Q: The target is RNA polymerase subunit sigma-24 from Spirochaetota, possibly just one domain of it: MNVGKNEYFTQVFDAHYTLLMRVVYRITGREDVAEEIVQEAFIKYYERVDILPRDEGVKYWLLRVVRNLALNYEKRRGRERKAVEKFFHETRTVSTHEGESSLLKQVAVEEVQAALLEVPYNLRIVLILKEYAGFNYQEIAQMLGITEGNVKVRVHRARTQLGQHLNKGEV

The starting binder is a nanobody, numbered sequentially along its chain: QVQLQESGGGLVQAGGSLRLSCAVSGITVSRKFMYWYRQAPGKQRELVAIIMGNDLTVYADSAKGRFTISRDNTKNTVYLQMDNLKPEDTAVYYCNAIRLGDKYWGQGTQVTVSS

In silico complex, binder last:
Amino acid sequence: MNVGKNEYFTQVFDAHYTLLMRVVYRITGREDVAEEIVQEAFIKYYERVDILPRDEGVKYWLLRVVRNLALNYEKRRGRERKAVEKFFHETRTVSTHEGESSLLKQVAVEEVQAALLEVPYNLRIVLILKEYAGFNYQEIAQMLGITEGNVKVRVHRARTQLGQHLNKGEV
Amino acid sequence: QVQLQESGGGLVQAGGSLRLSCAVSGITVSRKFMYWYRQAPGKQRELVAIIMGNDLTVYADSAKGRFTISRDNTKNTVYLQMDNLKPEDTAVYYCNAIRLGDKYWGQGTQVTVSS
């Protein structure tokens, strides 16, 4: 516990930045937004590094900050999507880089990500923490300040809604 | 594709200075976290300096007061100015960028500080 503020911050950064980027990208669906959110979370952490406990709780603190920032993005995204839909036909653009197998895999990945964005935020985040970040139910409950039973219910509901949105894309 | 290329290393006497450069392509350095790491023989790679999106800088304790990270957005280049070098600073220095949770590294530039 005797390392200075900056060395401790760099240890925390090195331990968690990649995970937070992957989580926030899945929540928002946009690389530029995810990077902005994660960067802001670490800036907020640095401002408080002298007053926050130096323990394993830092991961949960960071995840709570990115959750709140991503919620603000979710609210703005709804308004911005309505404006774009008004001016253009809503189509999902598929980028091709490689051969046919790579294209089919990329389309499937994009369909899952698009379906995730249709799942309500409070359900989407628990599903992402469980399925993409590998946290167990107890860890997710601690991060979000809800019961483990509530996490299980939300994961189930999130999976059901995700499946419904994927099936609509297939009809 | 993200590519990073470090340069500016070399042999220097203790107390000397070097300026490292990291030329970046495939992403912009503007308003991004950019990083310098180093790895001495037989040791783990360790973070040396960060420049954040708002230009706030953070240094490892071993570098604080001696090293300065900066960027030139028009050249898409990140720098590490190293002053008052010590033999303990001998290492391969890497710049690093992160995109979608994946780390991208340059090939590194050797810094050797003789006593």

Where do they meet?

A: On a mostly helical surface of the target, where Phe9, Phe13, Tyr17, Phe42 and Tyr46 offer aromatic faces and Asp14, Glu31 and Glu35 offer negative charges. All three of the binder's CDR loops take part, along with some framework residues. Every structure and outcome here is a computed prediction, with nothing measured at the bench.

Q: Would a mutant with N54D and I98P outcompete the starting design?

A: No, it is predicted to lose heavily, and it has no reliable pose. The binder's Asn54 in CDR2 only grazes the target's Ile43, while its Ile98 in CDR3 rests against Tyr17. Aspartate adds a charge and proline constrains the backbone, so either could be responsible. The start remains the working design.

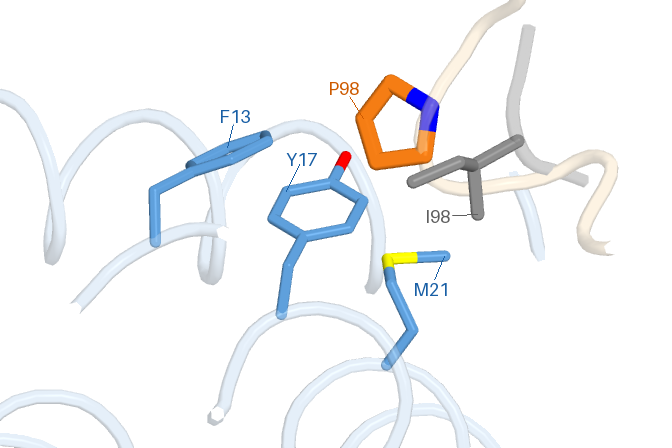
I98P overlaid on the starting pose near the target's Phe13, Tyr17 and Met21, with the old side chain gray, the new one orange and target residues blue. Only one of the repeated predictions is pictured each time, with dashes for its possible hydrogen bonds; the description keeps to bonds found in a majority of the models.

Q: Is K32N with Y35H predicted to be an improvement?

A: No, a large step backward, with no dependable placement on the target. In the binder's CDR1, Lys32 forms a salt bridge with the target's Glu35, and Tyr35 lies against Phe13. Asparagine gives up the charge and histidine offers a smaller, more polar ring, but their effects cannot be separated.

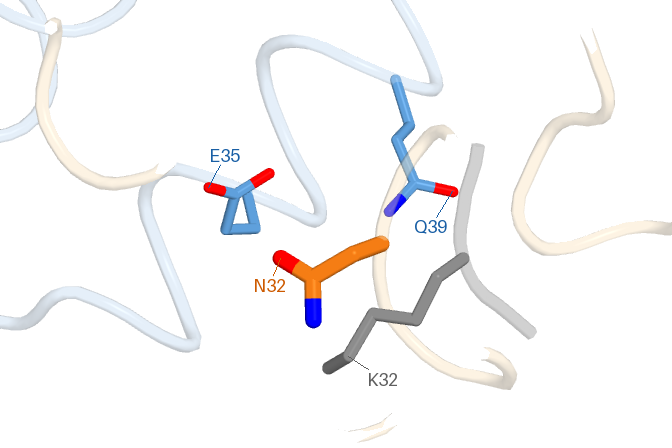
K32N beside the target's Glu35 and Gln39.

Q: Will N54W let the binder engage the target more strongly?

A: No, far less strongly in the prediction, and the pose becomes uncertain. Asn54's faint contact with the target's Ile43 does not explain so large a loss. The loop may be unable to accommodate tryptophan.

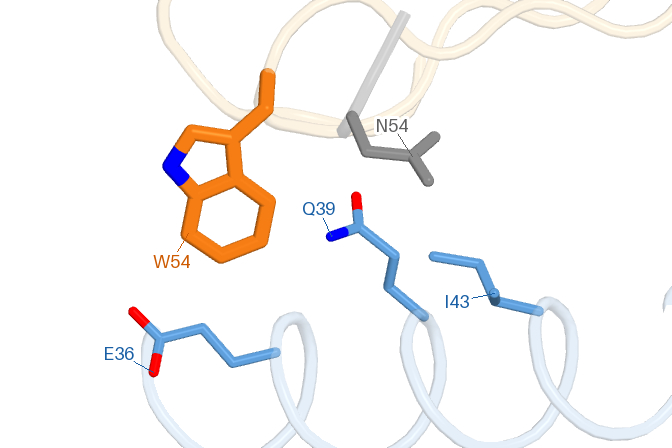
N54W near the target's Glu36, Gln39 and Ile43.

Q: Would F33K with G101D outcompete the working design?

A: No, it is expected to lose badly, with no convincing pose. The binder's Phe33 sits against the target's Phe13, Gln39 and Phe42, where lysine would bring a charge into largely nonpolar surroundings. Gly101 in CDR3 just brushes Thr18, Met21 and Arg22, and aspartate could crowd or stiffen that turn. Either substitution might do the damage.

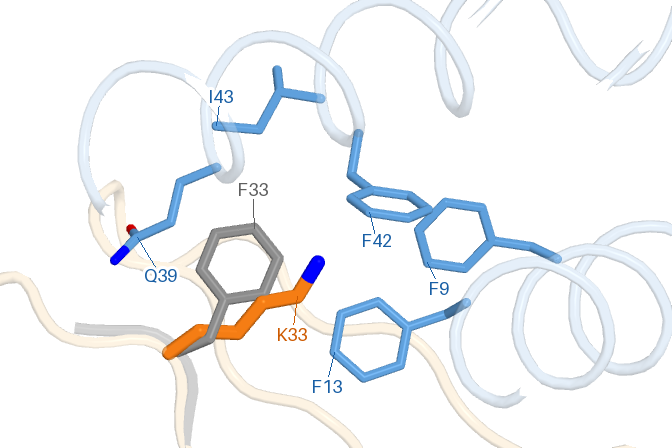
F33K overlaid on the starting pose among the target's Phe9, Phe13, Gln39, Phe42 and Ile43.

Q: Is N54D alone an improvement?

A: No, it is a large predicted setback, again without a trustworthy pose. It could thus account for the earlier loss with I98P, leaving the proline's effect unknown. Both a bulky residue and a similarly sized acid fare poorly here, so Asn54 may matter for loop shape or as a small, neutral polar group. Its light touch on the target's Ile43 does not settle which.

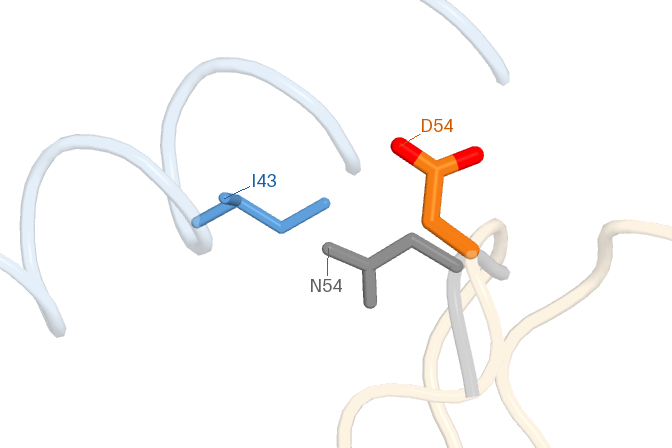
N54D next to the target's Ile43.

Q: Will Y35M make the binder engage more strongly?

A: Yes, more strongly as modelled, and this mutant becomes the working design. Met35 packs against the target's Phe13, as tyrosine does. Elsewhere, the backbones of the binder's Phe33 and Gly101 gain hydrogen bonds to Glu35 and Arg22, while Lys32 loses its salt bridge to Glu35 and Asp61 its hydrogen bond to the Gly4 backbone. A slimmer, flexible side chain may let the loops settle more favorably.

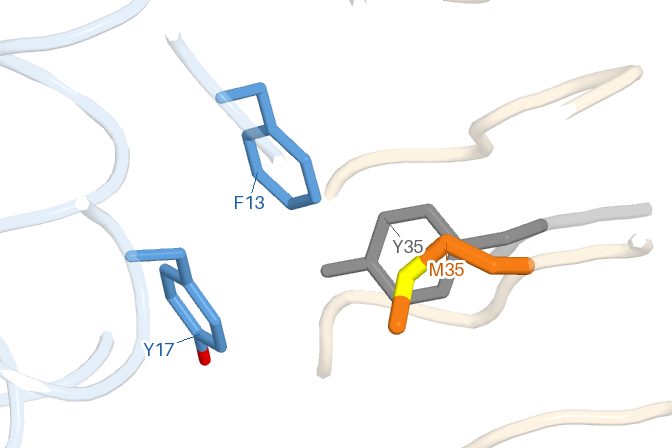
Y35M beside the target's Phe13 and Tyr17.

Q: Would I50V outcompete the working design?

A: Plausibly not; the predictions look evenly matched, so Ile50 stays. Both residues at this CDR2 position contact the target's Phe13, which suggests that isoleucine's extra carbon contributes little.

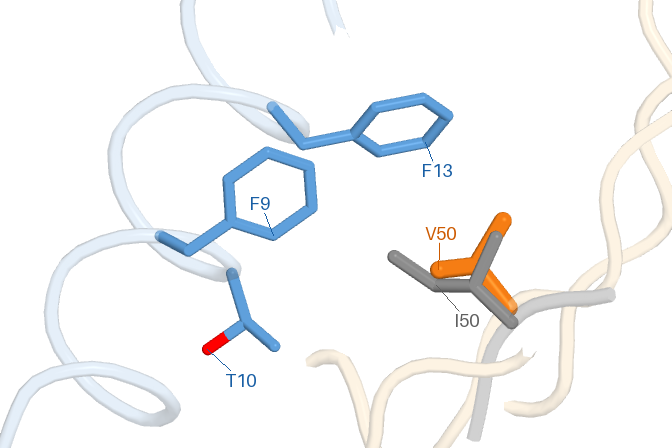
I50V near the target's Phe9, Thr10 and Phe13.

Q: Is F33M predicted to improve on the working design?

A: Yes, an improvement, and it is carried forward with Y35M. Met33 keeps phenylalanine's current contacts with the target's Phe13, Val38 and Gln39, along with the backbone hydrogen bond to Glu35, and also reaches Met21. The binder's Leu56 and Val58 pick up Tyr46 and Asn6, though Asn54 loses a backbone hydrogen bond to Gln39. A bendable nonpolar chain seems to fit between these helices better than a rigid ring.

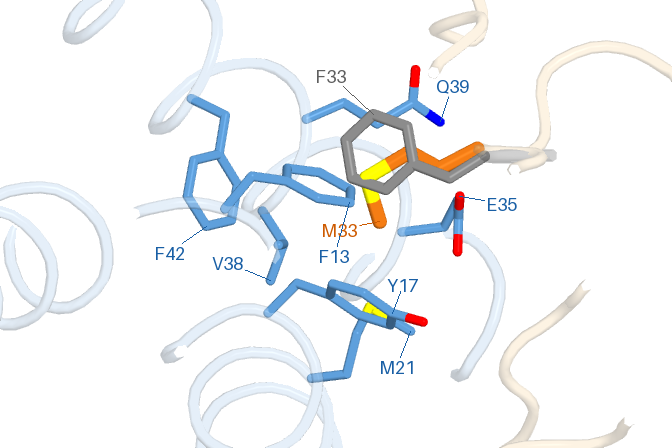
F33M among the target's Phe13, Tyr17, Met21, Glu35, Val38, Gln39 and Phe42.

Q: Will the reversion M35Y strengthen engagement?

A: No, it is predicted to weaken it greatly. Met35 now touches the target's Phe13 and Tyr17, whereas tyrosine keeps only Phe13. The binder's Met52 gains Ile43, but Met33 slips off Val38 and Leu56 off Tyr46. The ring probably shifts the whole binding face, which reinforces the case for methionine.

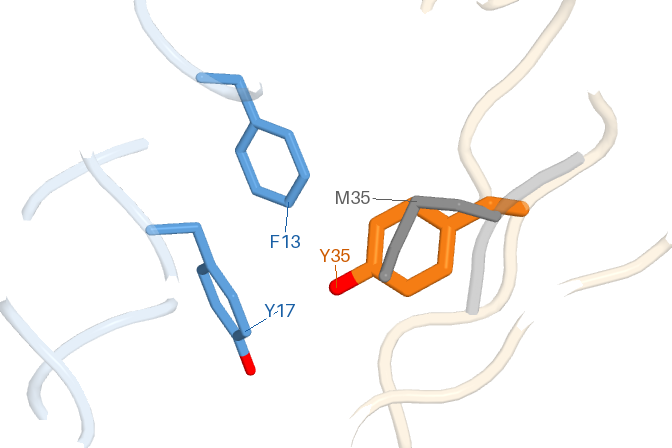
M35Y beside the target's Phe13 and Tyr17.

Q: Would I50S with R99K outcompete the working design?

A: No, it is expected to fall far behind. Here the binder's Ile50 covers the target's Phe9, Thr10 and Phe13, while serine holds no lasting contact. Lys99 in CDR3 still touches Glu31 but lacks arginine's salt bridge. Met33 also loses Val38, and Asp61 a backbone hydrogen bond to Glu7. Both substitutions remove something plausibly useful, so neither takes the blame alone.

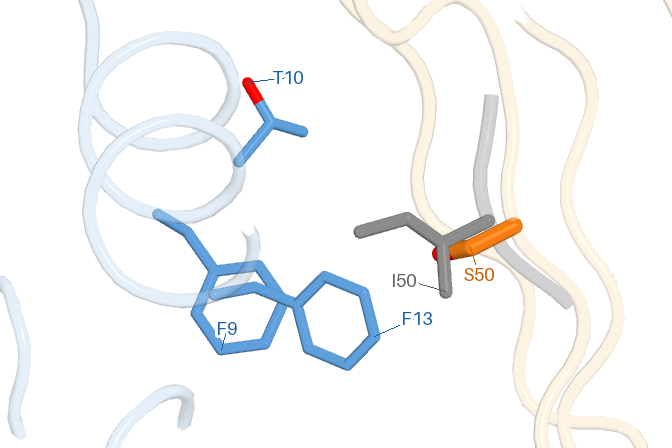
I50S near the target's Phe9, Thr10 and Phe13.

Q: Is M33Y an improvement?

A: No, a large step backward in the prediction. Tyr33 retains the target's Phe13 and Gln39, reaches Tyr17 and hydrogen bonds to the Gln39 backbone, but gives up Met21, Val38 and the backbone bond to Glu35. The binder's Tyr59 gains a backbone hydrogen bond to Asn6, while Arg31 loses one to Gln39 and Leu56 leaves Tyr46. The hydroxyl-bearing ring seems too large or polar to sit where methionine does.

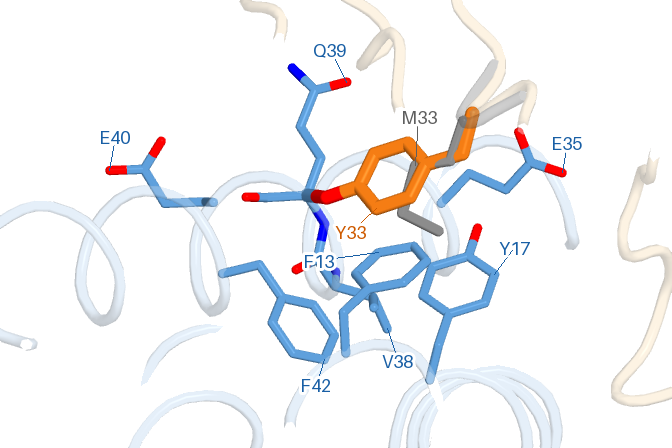
M33Y among the target's Phe13, Tyr17, Glu35, Val38, Gln39, Glu40 and Phe42.

Q: Will G53E with L56F let the binder engage more strongly?

A: Yes, more strongly by prediction, and both CDR2 substitutions join the working design. Glu53 preserves glycine's backbone hydrogen bond to the target's Gln39 and adds packing against it. Phe56 spans Ile43 and Tyr46, where leucine reaches only Tyr46, and the binder's Met52 gains Phe42. Broader coverage of this helix probably helps, though the credit cannot be divided.

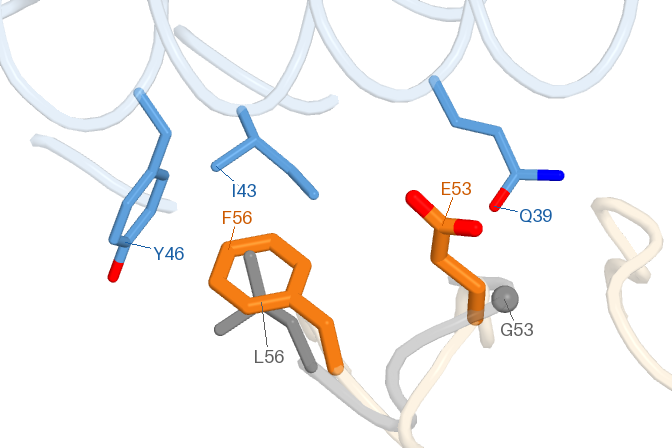
G53E and L56F along the target's Gln39, Ile43 and Tyr46.

Q: Would K32R outcompete the working design?

A: Plausibly not; they are modelled as about level, and Lys32 stays. In this design either residue forms salt bridges with the target's Glu31 and Glu35 and packs against Glu35, so positive charge seems to matter more than which side chain carries it. A new hydrogen bond from the binder's Tyr37 to Tyr17 brings no clear benefit.

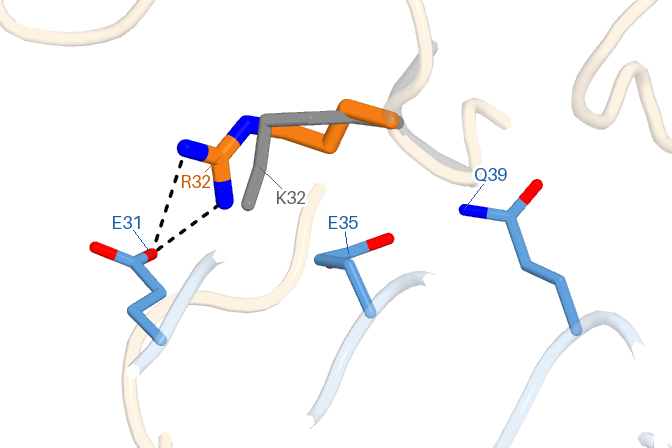
K32R near the target's Glu31, Glu35 and Gln39.

Q: Is M52D with E53T predicted to be an improvement?

A: No, a step backward. The binder's Met52 lies against the target's Phe9, Phe13, Gln39 and Phe42, and aspartate keeps only Gln39. Thr53 retains the backbone hydrogen bond to Gln39 and trades packing for a side-chain hydrogen bond. Met33 moves from Met21 and Val38 to Tyr17, and Arg31 loses its backbone bond to Gln39. Leaving the aromatic cluster is a likely cost, but this mutant does not isolate it.

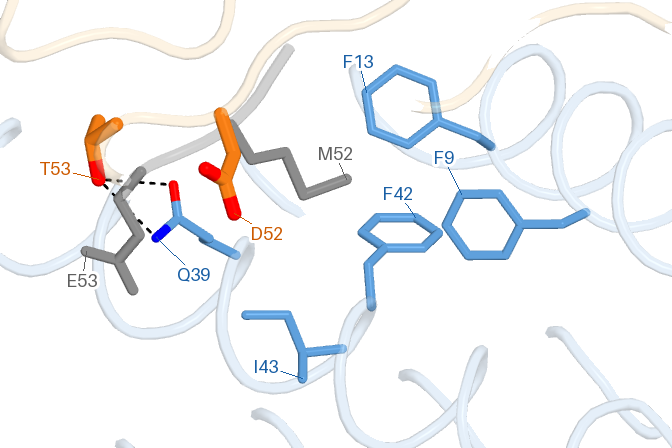
M52D and E53T near the target's Phe9, Phe13, Gln39, Phe42 and Ile43.

Q: Will M52L make the binder engage more strongly?

A: No, about as strongly in the prediction, so Met52 is kept. Leucine holds the target's Phe13 and Gln39 but not Phe9 or Phe42. The binder's Met33 gains packing on Glu35 and Ile50 on Thr10, which may compensate.

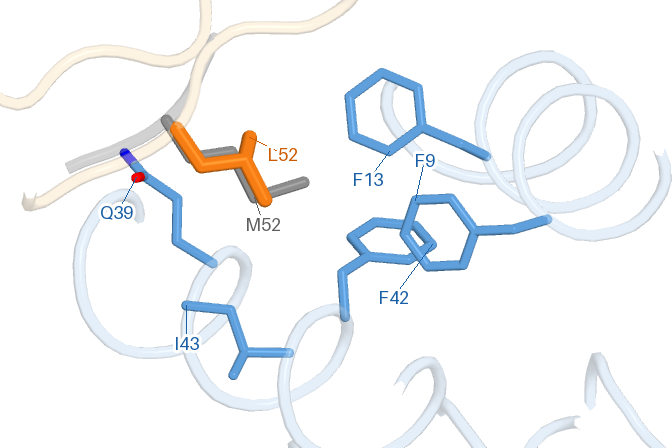
M52L near the target's Phe9, Phe13, Gln39, Phe42 and Ile43.

Q: Would M52V outcompete the working design?

A: No, it is predicted to lose by a wide margin. Valine touches the target's Gln39 and Ile43 but none of the phenylalanines. The binder's Met33 again trades Met21 and Val38 for Tyr17, while Met35 loses Tyr17. Added packing from Arg99 to Glu31 and a salt bridge from Lys103 to Asp14 do not make up for it. Reaching Phe13, as methionine and leucine do and valine and aspartate do not, appears to be what counts.

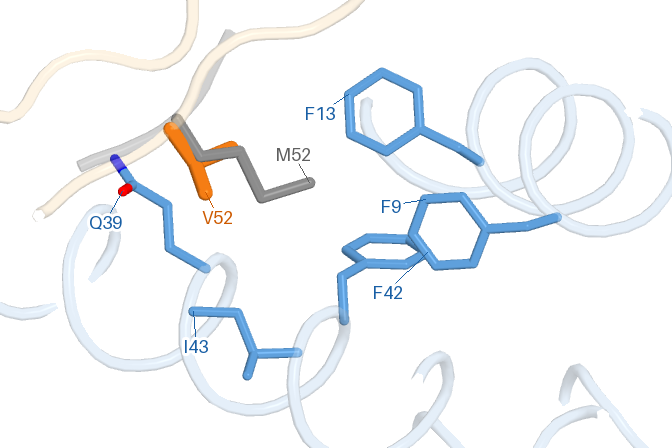
M52V near the target's Phe9, Phe13, Gln39, Phe42 and Ile43.

Q: Is the reversion M33F an improvement?

A: No, it is a predicted step backward. Phenylalanine keeps methionine's contacts and adds packing on the target's Glu35, while the binder's Leu47 gains Phe13 and Arg99 packs against Glu31. However, Lys32 loses its salt bridges to Glu31 and Glu35. The ring may displace its charged neighbor, so extra packing need not mean a better interface.

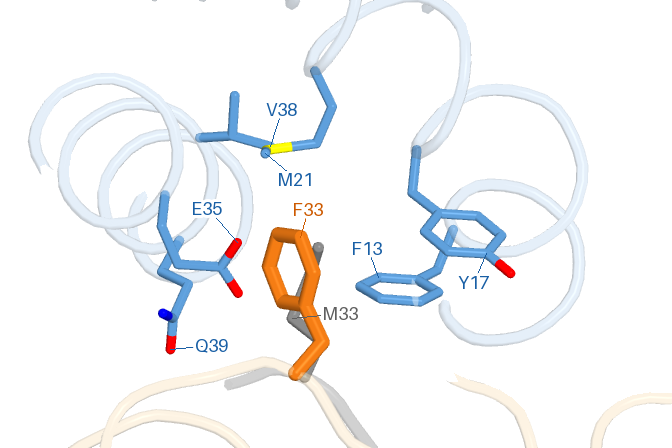
M33F among the target's Phe13, Tyr17, Met21, Glu35, Val38 and Gln39.

Q: Which design comes out best overall?

A: The one carrying F33M, Y35M, G53E and L56F. It is predicted to bind far better than the start, with a confidently modelled interface. Its sequence is: QVQLQESGGGLVQAGGSLRLSCAVSGITVSRKMMMWYRQAPGKQRELVAIIMENDFTVYADSAKGRFTISRDNTKNTVYLQMDNLKPEDTAVYYCNAIRLGDKYWGQGTQVTVSS

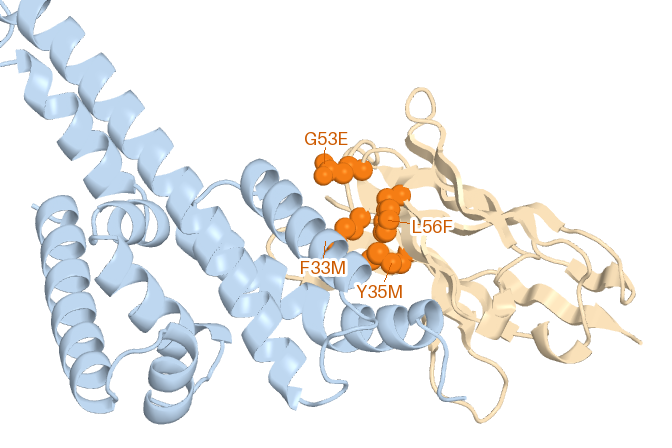
The final complex, with the target pale blue, the binder pale orange and the side chains that differ from the start as orange spheres.

Q: What does this target want from a binder?

A: The predictions favor a nonpolar core around the target's Phe13, with flexible methionines at binder positions 33 and 35, isoleucine or valine at 50, and methionine or leucine at 52. Beside that core, they favor Glu53 and Phe56 as a pair along the target's Gln39, Ile43 and Tyr46, and lysine or arginine at 32 facing Glu31 and Glu35. The best design also keeps Ile98 against Tyr17 and Arg99 paired with Glu31, though neither is varied alone.

They disfavor aromatic rings at 33, tyrosine at 35, a side chain too short to reach Phe13 from 52, and aspartate or tryptophan in place of Asn54. Charged or small polar residues in the core also look unfavorable, although that evidence comes only from paired substitutions.